# A minibinder for an AGL8 homolog

The starting design was a 63-residue minibinder that lay along an exposed β-strand of its target, the Agamous-like MADS-box protein AGL8 homolog from Pentapetalae. All structures and binding effects described here were predicted by computation, and none was measured.

Target sequence: MGRGRVQLKRIENKINRQVTFSKRRSGLLKKAHEISVLCDADVGLIVFSTKGKLFEYATDSCMERILERYERYSYAERQPVANTDHSSPGSWTLEHAKLKARLEVLQRNQRYT

Starting binder sequence: PPRKSILFVFDIENVDGIPRVSVKAILDGDDDSEKRKAFLRYLAKLMLEEVMRMAEAEELDDQ

Computed backbone of the complex, before any changes:
């Protein structure tokens, strides 16, 4: 009597979460396309989780082009403006370093493909 | 001809056991007005909500 109910609930919950994830990914892609049309722009998405890269997408498969521009933007922004007062030890430098490292991994994967 | 591009990068991390999602939107176009920046922040916020729900689903799936 209910000896398999707990196991069935866990399996059903896992399946339901997988379906939910897929639906949310599709919704995110649709939203990216809508933004692309609204702004007349190519749109790239990269989502990193604590477990690594979770998801990437680009309208019209233009991620490589978008990353080339982002690399140049990050490189120029890294250039010190005049007097770097070590304002970088805060959130800015750490955030940029993490972003750059993750983008470099993504760039390497795009070149291989 | 080269189009404008927007790159949204979401970084999900745990801070003291609380999931945090940060977003950066880079626009390489010619319009850097405050109106455009506010619009991009609004779009980033809408996408952030969806990304957070994806992260919740992915996190539970790994359990």
């Amino acid at each position: 009597m209910g000896r398999g109910r707990v196991q069935l609930k866990r399996i059903e919950n896992k399946i339901n979460r997988q379906v939910t994830f897929s639906k949310r990914r599709s919704g995110l892609l649709k939203k990216a396309h809508e933004i692309s049309v609204l702004c007349d722009a190519d749109v790239g998405l990269i989502v990193f989780s604590t477990k690594g890269k979770l998801f990437e997408y680009a309208t019209d498969s233009c991620m490589e082009r978008i990353l080339e521009r982002y690399e140049r933007y990050s490189y120029a922004e890294r250039q010190p403006v005049a007097n770097t007062d070590h304002s970088s030890p805060g959130s800015w430098t750490l955030e940029h370093a993490k972003l750059k490292a993750r983008l470099e991994v993504l760039q390497r994967n795009q070149r291989y493909t | 001809p080269p189009r404008k591009s927007i790159l949204f990068v979401f970084d999900i991390e745990n801070v003291d056991g609380i999931p945090r999602v940060s977003v950066k939107a880079i626009l390489d176009g010619d319009d850097d007005s405050e109106k455009r920046k506010a619009f991009l922040r609004y779009l980033a916020k809408l996408m952030l909500e969806e990304v957070m729900r994806m992260a919740e689903a992915e996190e539970l799936d790994d359990q």

The binder's first strand paired with the target's backbone from D42 to F48. Its helix rested against a target helix, presenting M47 and M54 to the surface around target F21, L28 and I35. Its second strand lay near target R69, Y70 and Y73. Each mutant was made from the running best, initially this design, and compared with it.

## 1. L46R, E50A, M54S

Together, L46R, E50A and M54S left predicted affinity about the same. All lay in the binder helix. R46 brought a like charge near target K31, A50 only grazed target L28, and S54 kept target R24 but lost F21, L28 and F55. The pose shifted, and the contacts did not explain why these losses cost so little.

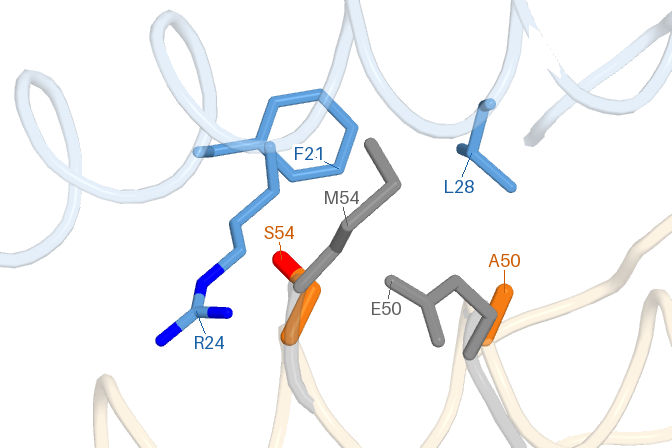
M54S and E50A near target F21, R24 and L28, with the old binder laid onto the new pose, old side chains gray, new ones orange and target residues blue. Dashes in these pictures mark polar contacts in a single prediction; only those that persist from model to model count as bonds in the text.

## 2. I6P, E59D, D61L

The combination I6P, E59D and D61L was predicted to diminish binding greatly. In the helix, D59 gained a salt bridge to target K51, and L61 met target R17, Q18 and F21. In the first strand, however, P6 lost isoleucine's contact with target C39 and its backbone hydrogen bonding to G44, and the pose moved. Proline has no amide hydrogen to donate, making disrupted pairing a likely, though unisolated, cause.

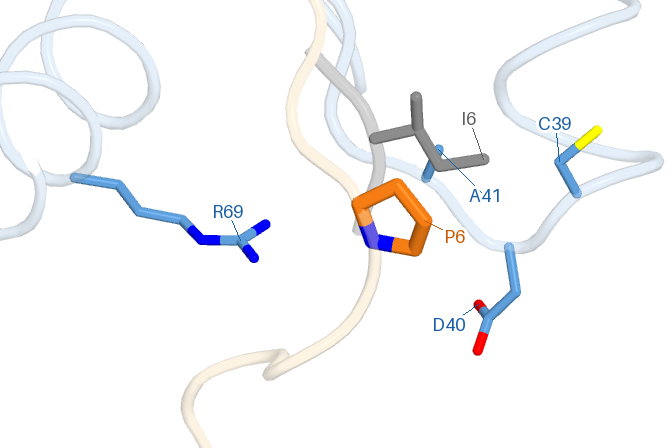
I6P near target C39, D40, A41 and R69, with the old binder laid onto the new pose.

## 3. E13Q, R53L, L60V

Predicted affinity held steady with E13Q, R53L and L60V. Strand position 13 remained peripheral. In the helix, L53 kept contact with target R24 without the like charge, and V60 made a backbone hydrogen bond to target R17. Binder E50 and M54 lost target L28, perhaps offsetting those gains.

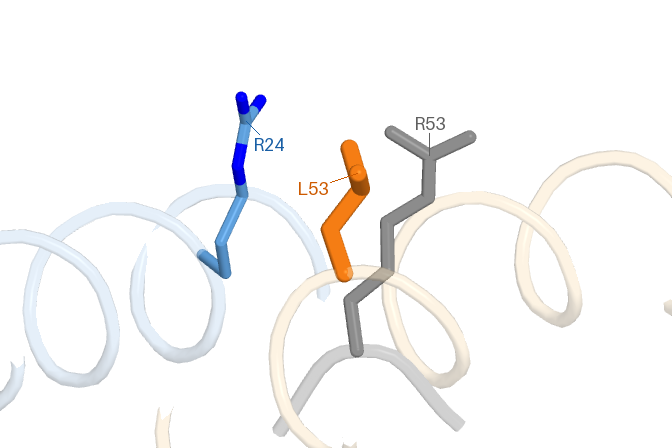
R53L beside target R24.

## 4. K4P

K4P alone made no appreciable difference to predicted binding. This loop residue preceded the first strand and kept its backbone hydrogen bond to target D42. Proline can still accept such a bond through its carbonyl, which may explain the tolerance.

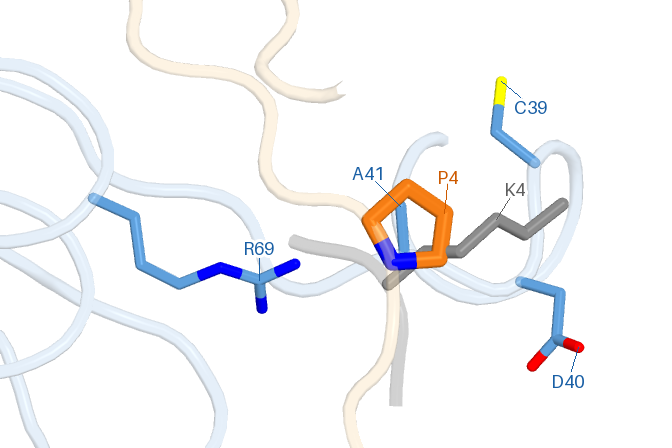
K4P near target C39, D40, A41 and R69.

## 5. N14S, R53Q, A57Y

With N14S, R53Q and A57Y, predicted affinity was essentially unchanged. The smaller S14, on the first strand, nearly lost target T50. In the helix, Q53 hydrogen-bonded to target R24, and Y57 reached target R17 and T20. Relieving the like-charge pairing had again brought no net gain.

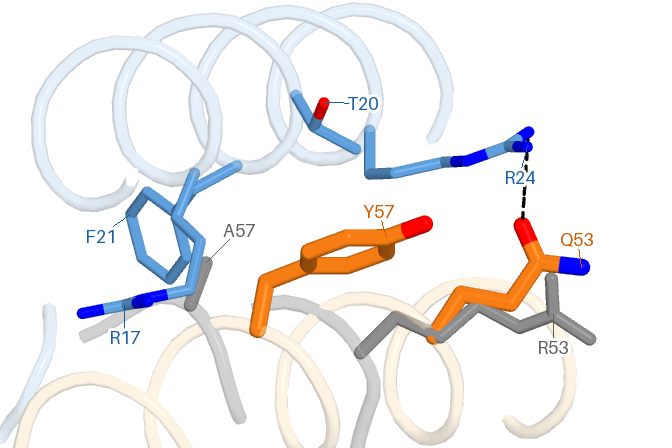
A57Y and R53Q near target R17, T20, F21 and R24.

## 6. D28E

The replacement D28E was predicted to leave binding much as it was. The longer acid, on the second strand, preserved the salt bridge to target R69 and also touched Y73. Either length apparently served.

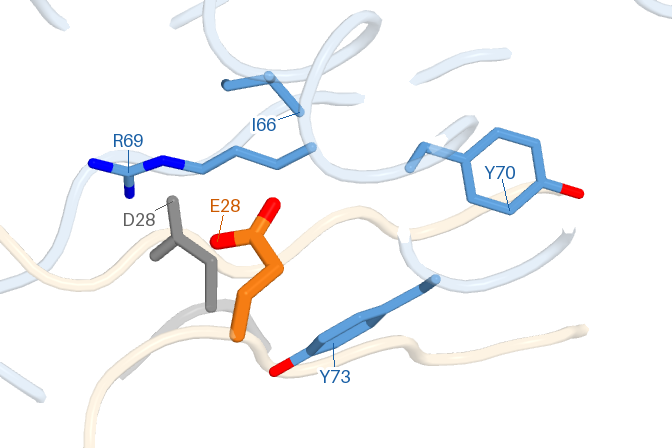
D28E among target I66, R69, Y70 and Y73.

## 7. F39L

F39L had little effect on predicted affinity. Phenylalanine in the binder helix had rested against target L38 and C39, whereas leucine only brushed C39. The ring seemed to contribute little.

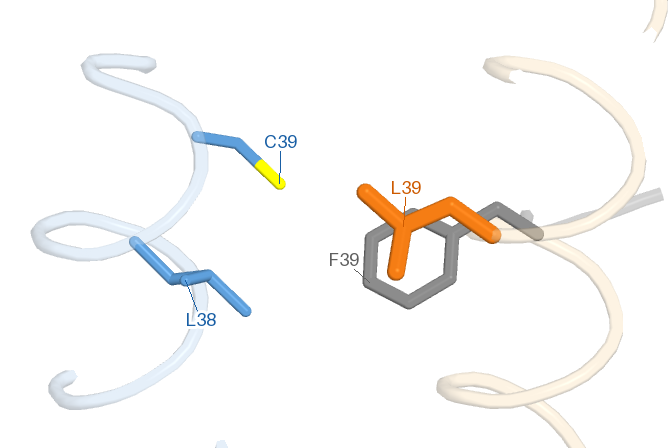
F39L opposite target L38 and C39.

## 8. K4P, I12A, M54L

A mutant carrying K4P, I12A and M54L matched the running best in predicted binding. P4 retained its bond to target D42. On the first strand, A12 lost side-chain contact with target V47 and F48 but preserved backbone pairing with F48. In the helix, L54 kept target F21 and R24, exchanging L28 and F55 for R25. Pairing may have mattered more than bulk at position 12.

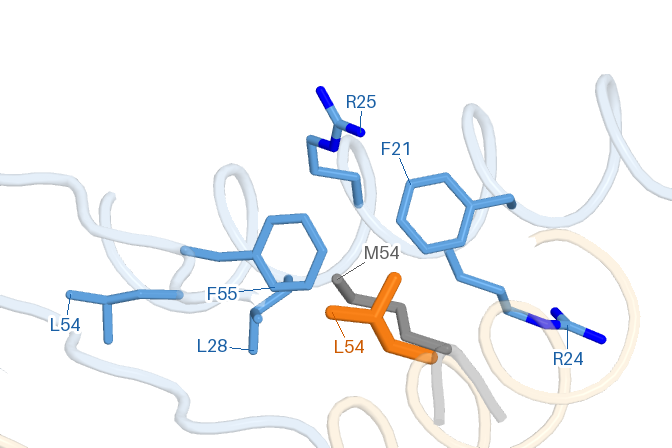
M54L among target F21, R24, R25, L28, L54 and F55.

## 9. L7K, R36Q, E50F

Predicted affinity decreased sharply with L7K, R36Q and E50F. On the first strand, leucine had nestled against target G44, I46, I66 and Y70, while lysine merely skimmed G44 and M63. In the helix, Q36 lost a faint contact with target C39, and F50 spread across target G27, L28 and K31. The pose shifted. Placing a charge at a hydrophobic patch was the most plausible cause, although L7K was never tested alone.

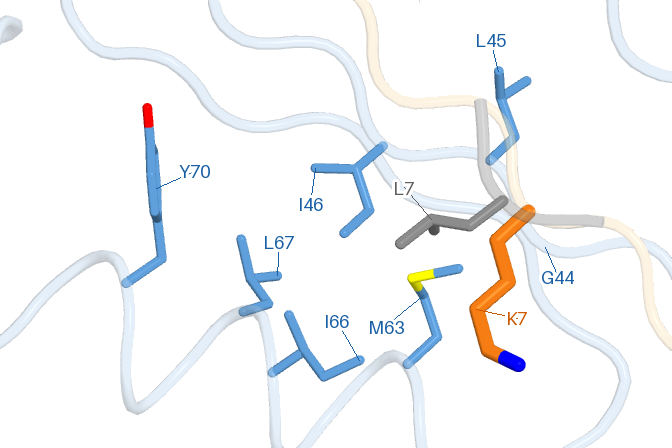
L7K near target G44, L45, I46, M63, I66, L67 and Y70.

## 10. I26F

I26F was predicted to boost binding, and the mutant became the running best. On the second strand, isoleucine had touched target Y70 and Y73. Phenylalanine kept Y70 and reached R78 and P80 instead of Y73, while binder V23 gained backbone pairing with target T84. The larger ring may have helped draw this target loop against the second strand.

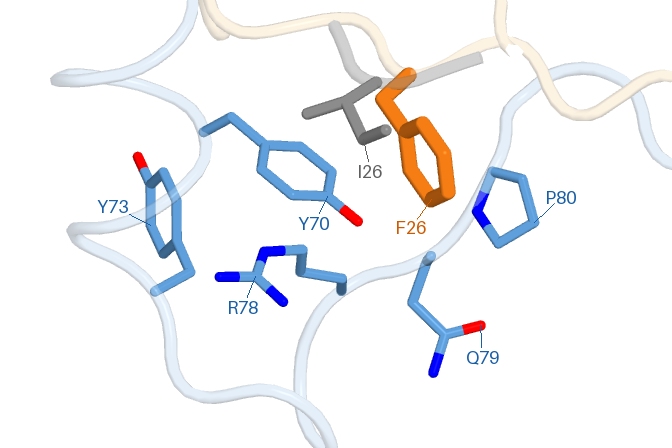
I26F among target Y70, Y73, R78, Q79 and P80.

## 11. K4P, I12T, D61L

Adding K4P, I12T and D61L increased predicted affinity, and all were carried forward with I26F. P4 kept its backbone bond to target D42. T12 remained paired with target F48, added a hydrogen bond to its backbone, and exchanged contact with V47 for T50. Near the helix end, L61 traded a salt bridge with target R17 for packing against R17, Q18 and F21.

Threonine suits strands and offers a hydroxyl, while leucine can cover an aromatic ring, so either might have helped. K4P had been neutral earlier, but credit could not be assigned to any one replacement.

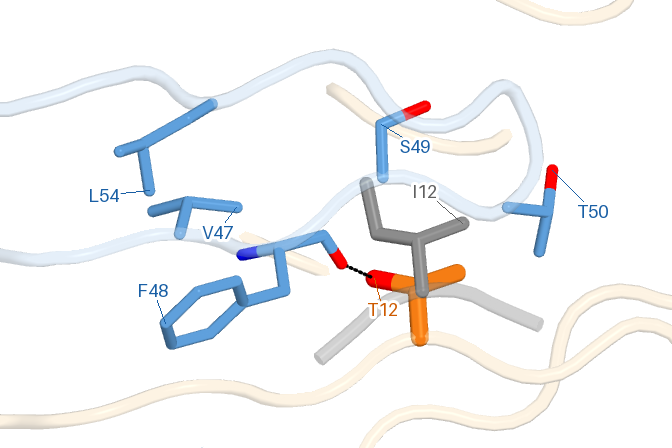
I12T near target V47, F48, S49, T50 and L54.

## 12. E59I

Predicted binding was about level after E59I. This helix residue exchanged a hydrogen bond to target T50 for nonpolar contact with it. Binder T12 and E58 formed new hydrogen bonds to T50, possibly compensating.

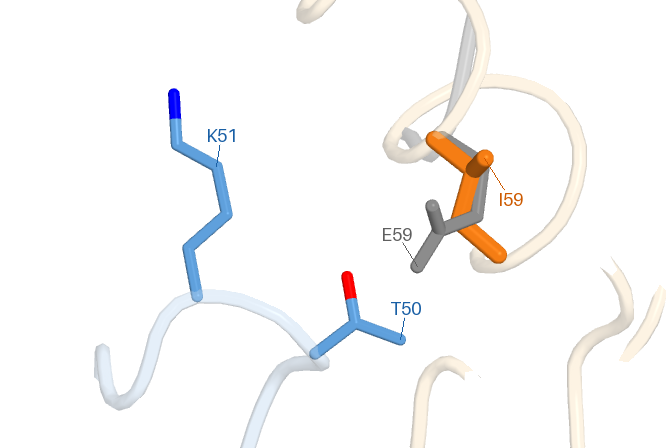
E59I beside target T50 and K51.

## 13. E58N

E58N was predicted to diminish binding. The shorter, neutral side chain in the helix still touched target F21 but lost the hydrogen bond to S49. The pose shifted, and binder V9 lost target W92. Glutamate's reach or charge may have helped hold the helix in place.

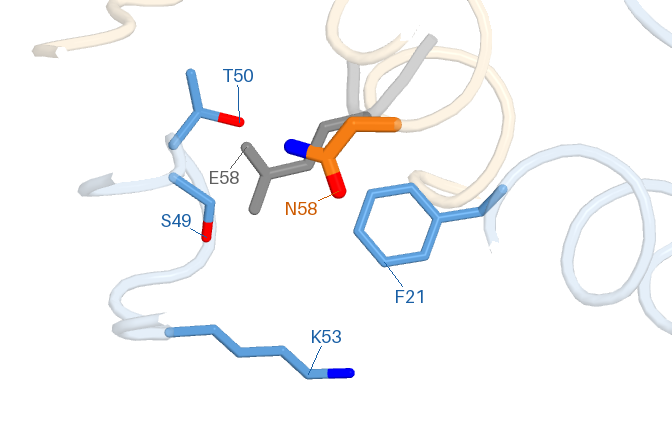
E58N near target F21, S49, T50 and K53.

## 14. N14D

N14D left predicted affinity where it stood. Aspartate, similar in shape to asparagine, kept the first strand's contact with target T50, and its charge found no evident partner.

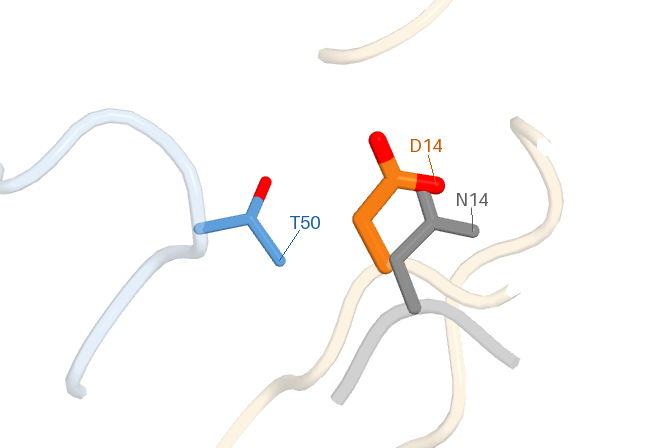
N14D beside target T50.

## 15. R3K, F10V, D11M

The replacements R3K, F10V and D11M produced a large decrease in predicted affinity. Loop residue K3 retained the salt bridges to target D40 and D42. On the first strand, V10 kept its pairing and contact with target V47, while M11 added target F48 and E95 to W92. Yet the pose moved, and binder V23 lost its hold on target T84. The local contacts did not explain the decline, although shrinking F10 or replacing D11 might have unsettled the sheet.

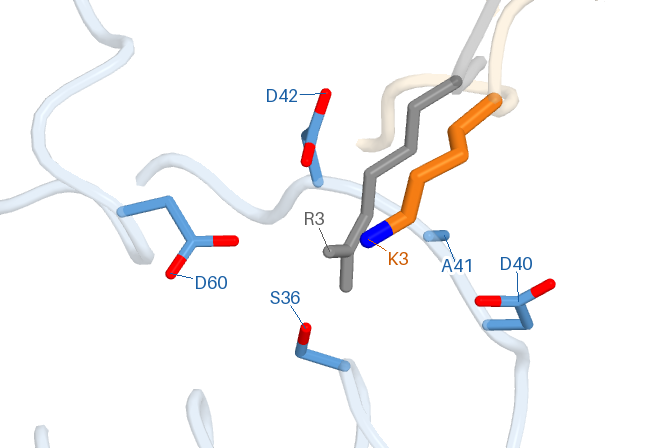
R3K near target S36, D40, A41, D42 and D60.

## 16. V23F

With V23F, predicted binding scarcely changed. This second-strand residue exchanged pairing with target T84 for contact with V81, A82 and N83 and a backbone hydrogen bond to N83. Binder A25 lost its pairing with target A82, suggesting that the loop had rearranged without net benefit.

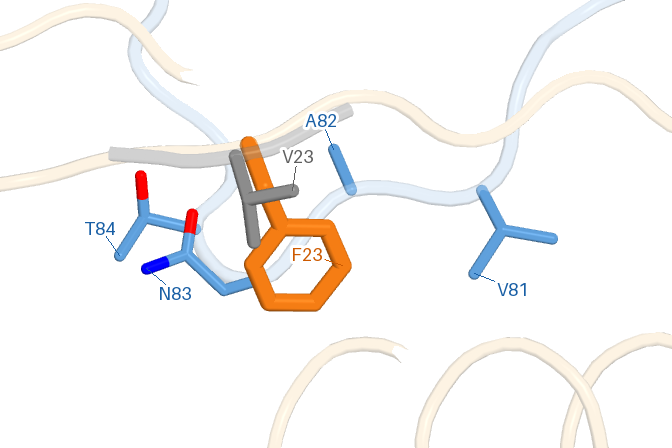
V23F along target V81, A82, N83 and T84.

## 17. R3A, N14L, R36L

R3A, N14L and R36L together had no clear effect on predicted affinity. A3 lost the loop's salt bridges to target D40 and D42 but kept a backbone hydrogen bond to R69. Strand residue L14 still touched target T50, and helix residue L36 lost a hydrogen bond to the backbone of target C39. These polar contacts appeared dispensable in this combination.

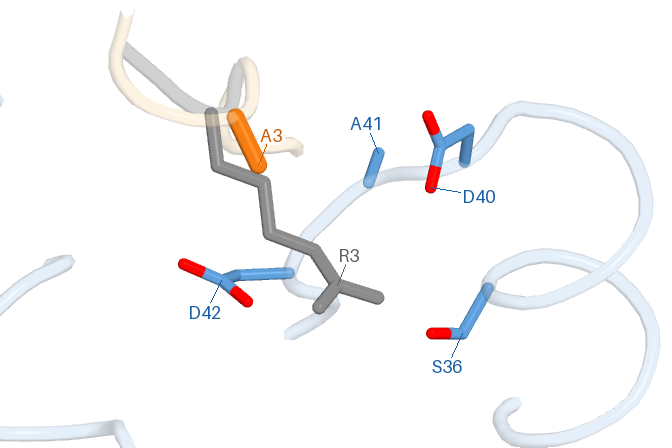
R3A near target S36, D40, A41 and D42.

## The resulting design

The best design overall was mutant 11, carrying K4P, I12T, I26F and D61L. Its predicted affinity was far above that of the start, and its interface was modelled with confidence.

Final binder sequence: PPRPSILFVFDTENVDGIPRVSVKAFLDGDDDSEKRKAFLRYLAKLMLEEVMRMAEAEELLDQ

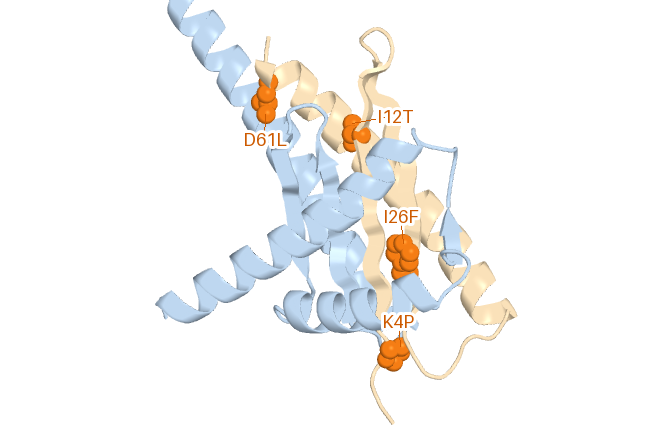
The final complex, with the target pale blue, the binder pale orange and side chains that differ from the start as orange spheres.

## What the target asked of a binder

The predictions favored an unbroken strand paired with target D42 to F48, with hydrophobic side chains at binder positions 6 to 10, notably L7 against target I46, I66 and Y70. On the second strand they favored aromatic F26 between target Y70 and P80, the only gain traced to a single replacement. Either acid at position 28 suited target R69.

On the binder helix, E58 was preferred to asparagine beside target S49. M47 and M54 covered the target's hydrophobic helical face, although position 54 tolerated change. Binder T12 at target F48 and L61 against target F21 were favored as a group with P4. Adding contacts or removing like charges around binder positions 53 and 57 offered no predicted advantage.

The changes to avoid, with the caution that each was tested only in combination, were proline within the paired strand, a charge at position 7, and the joint replacement of F10 and D11.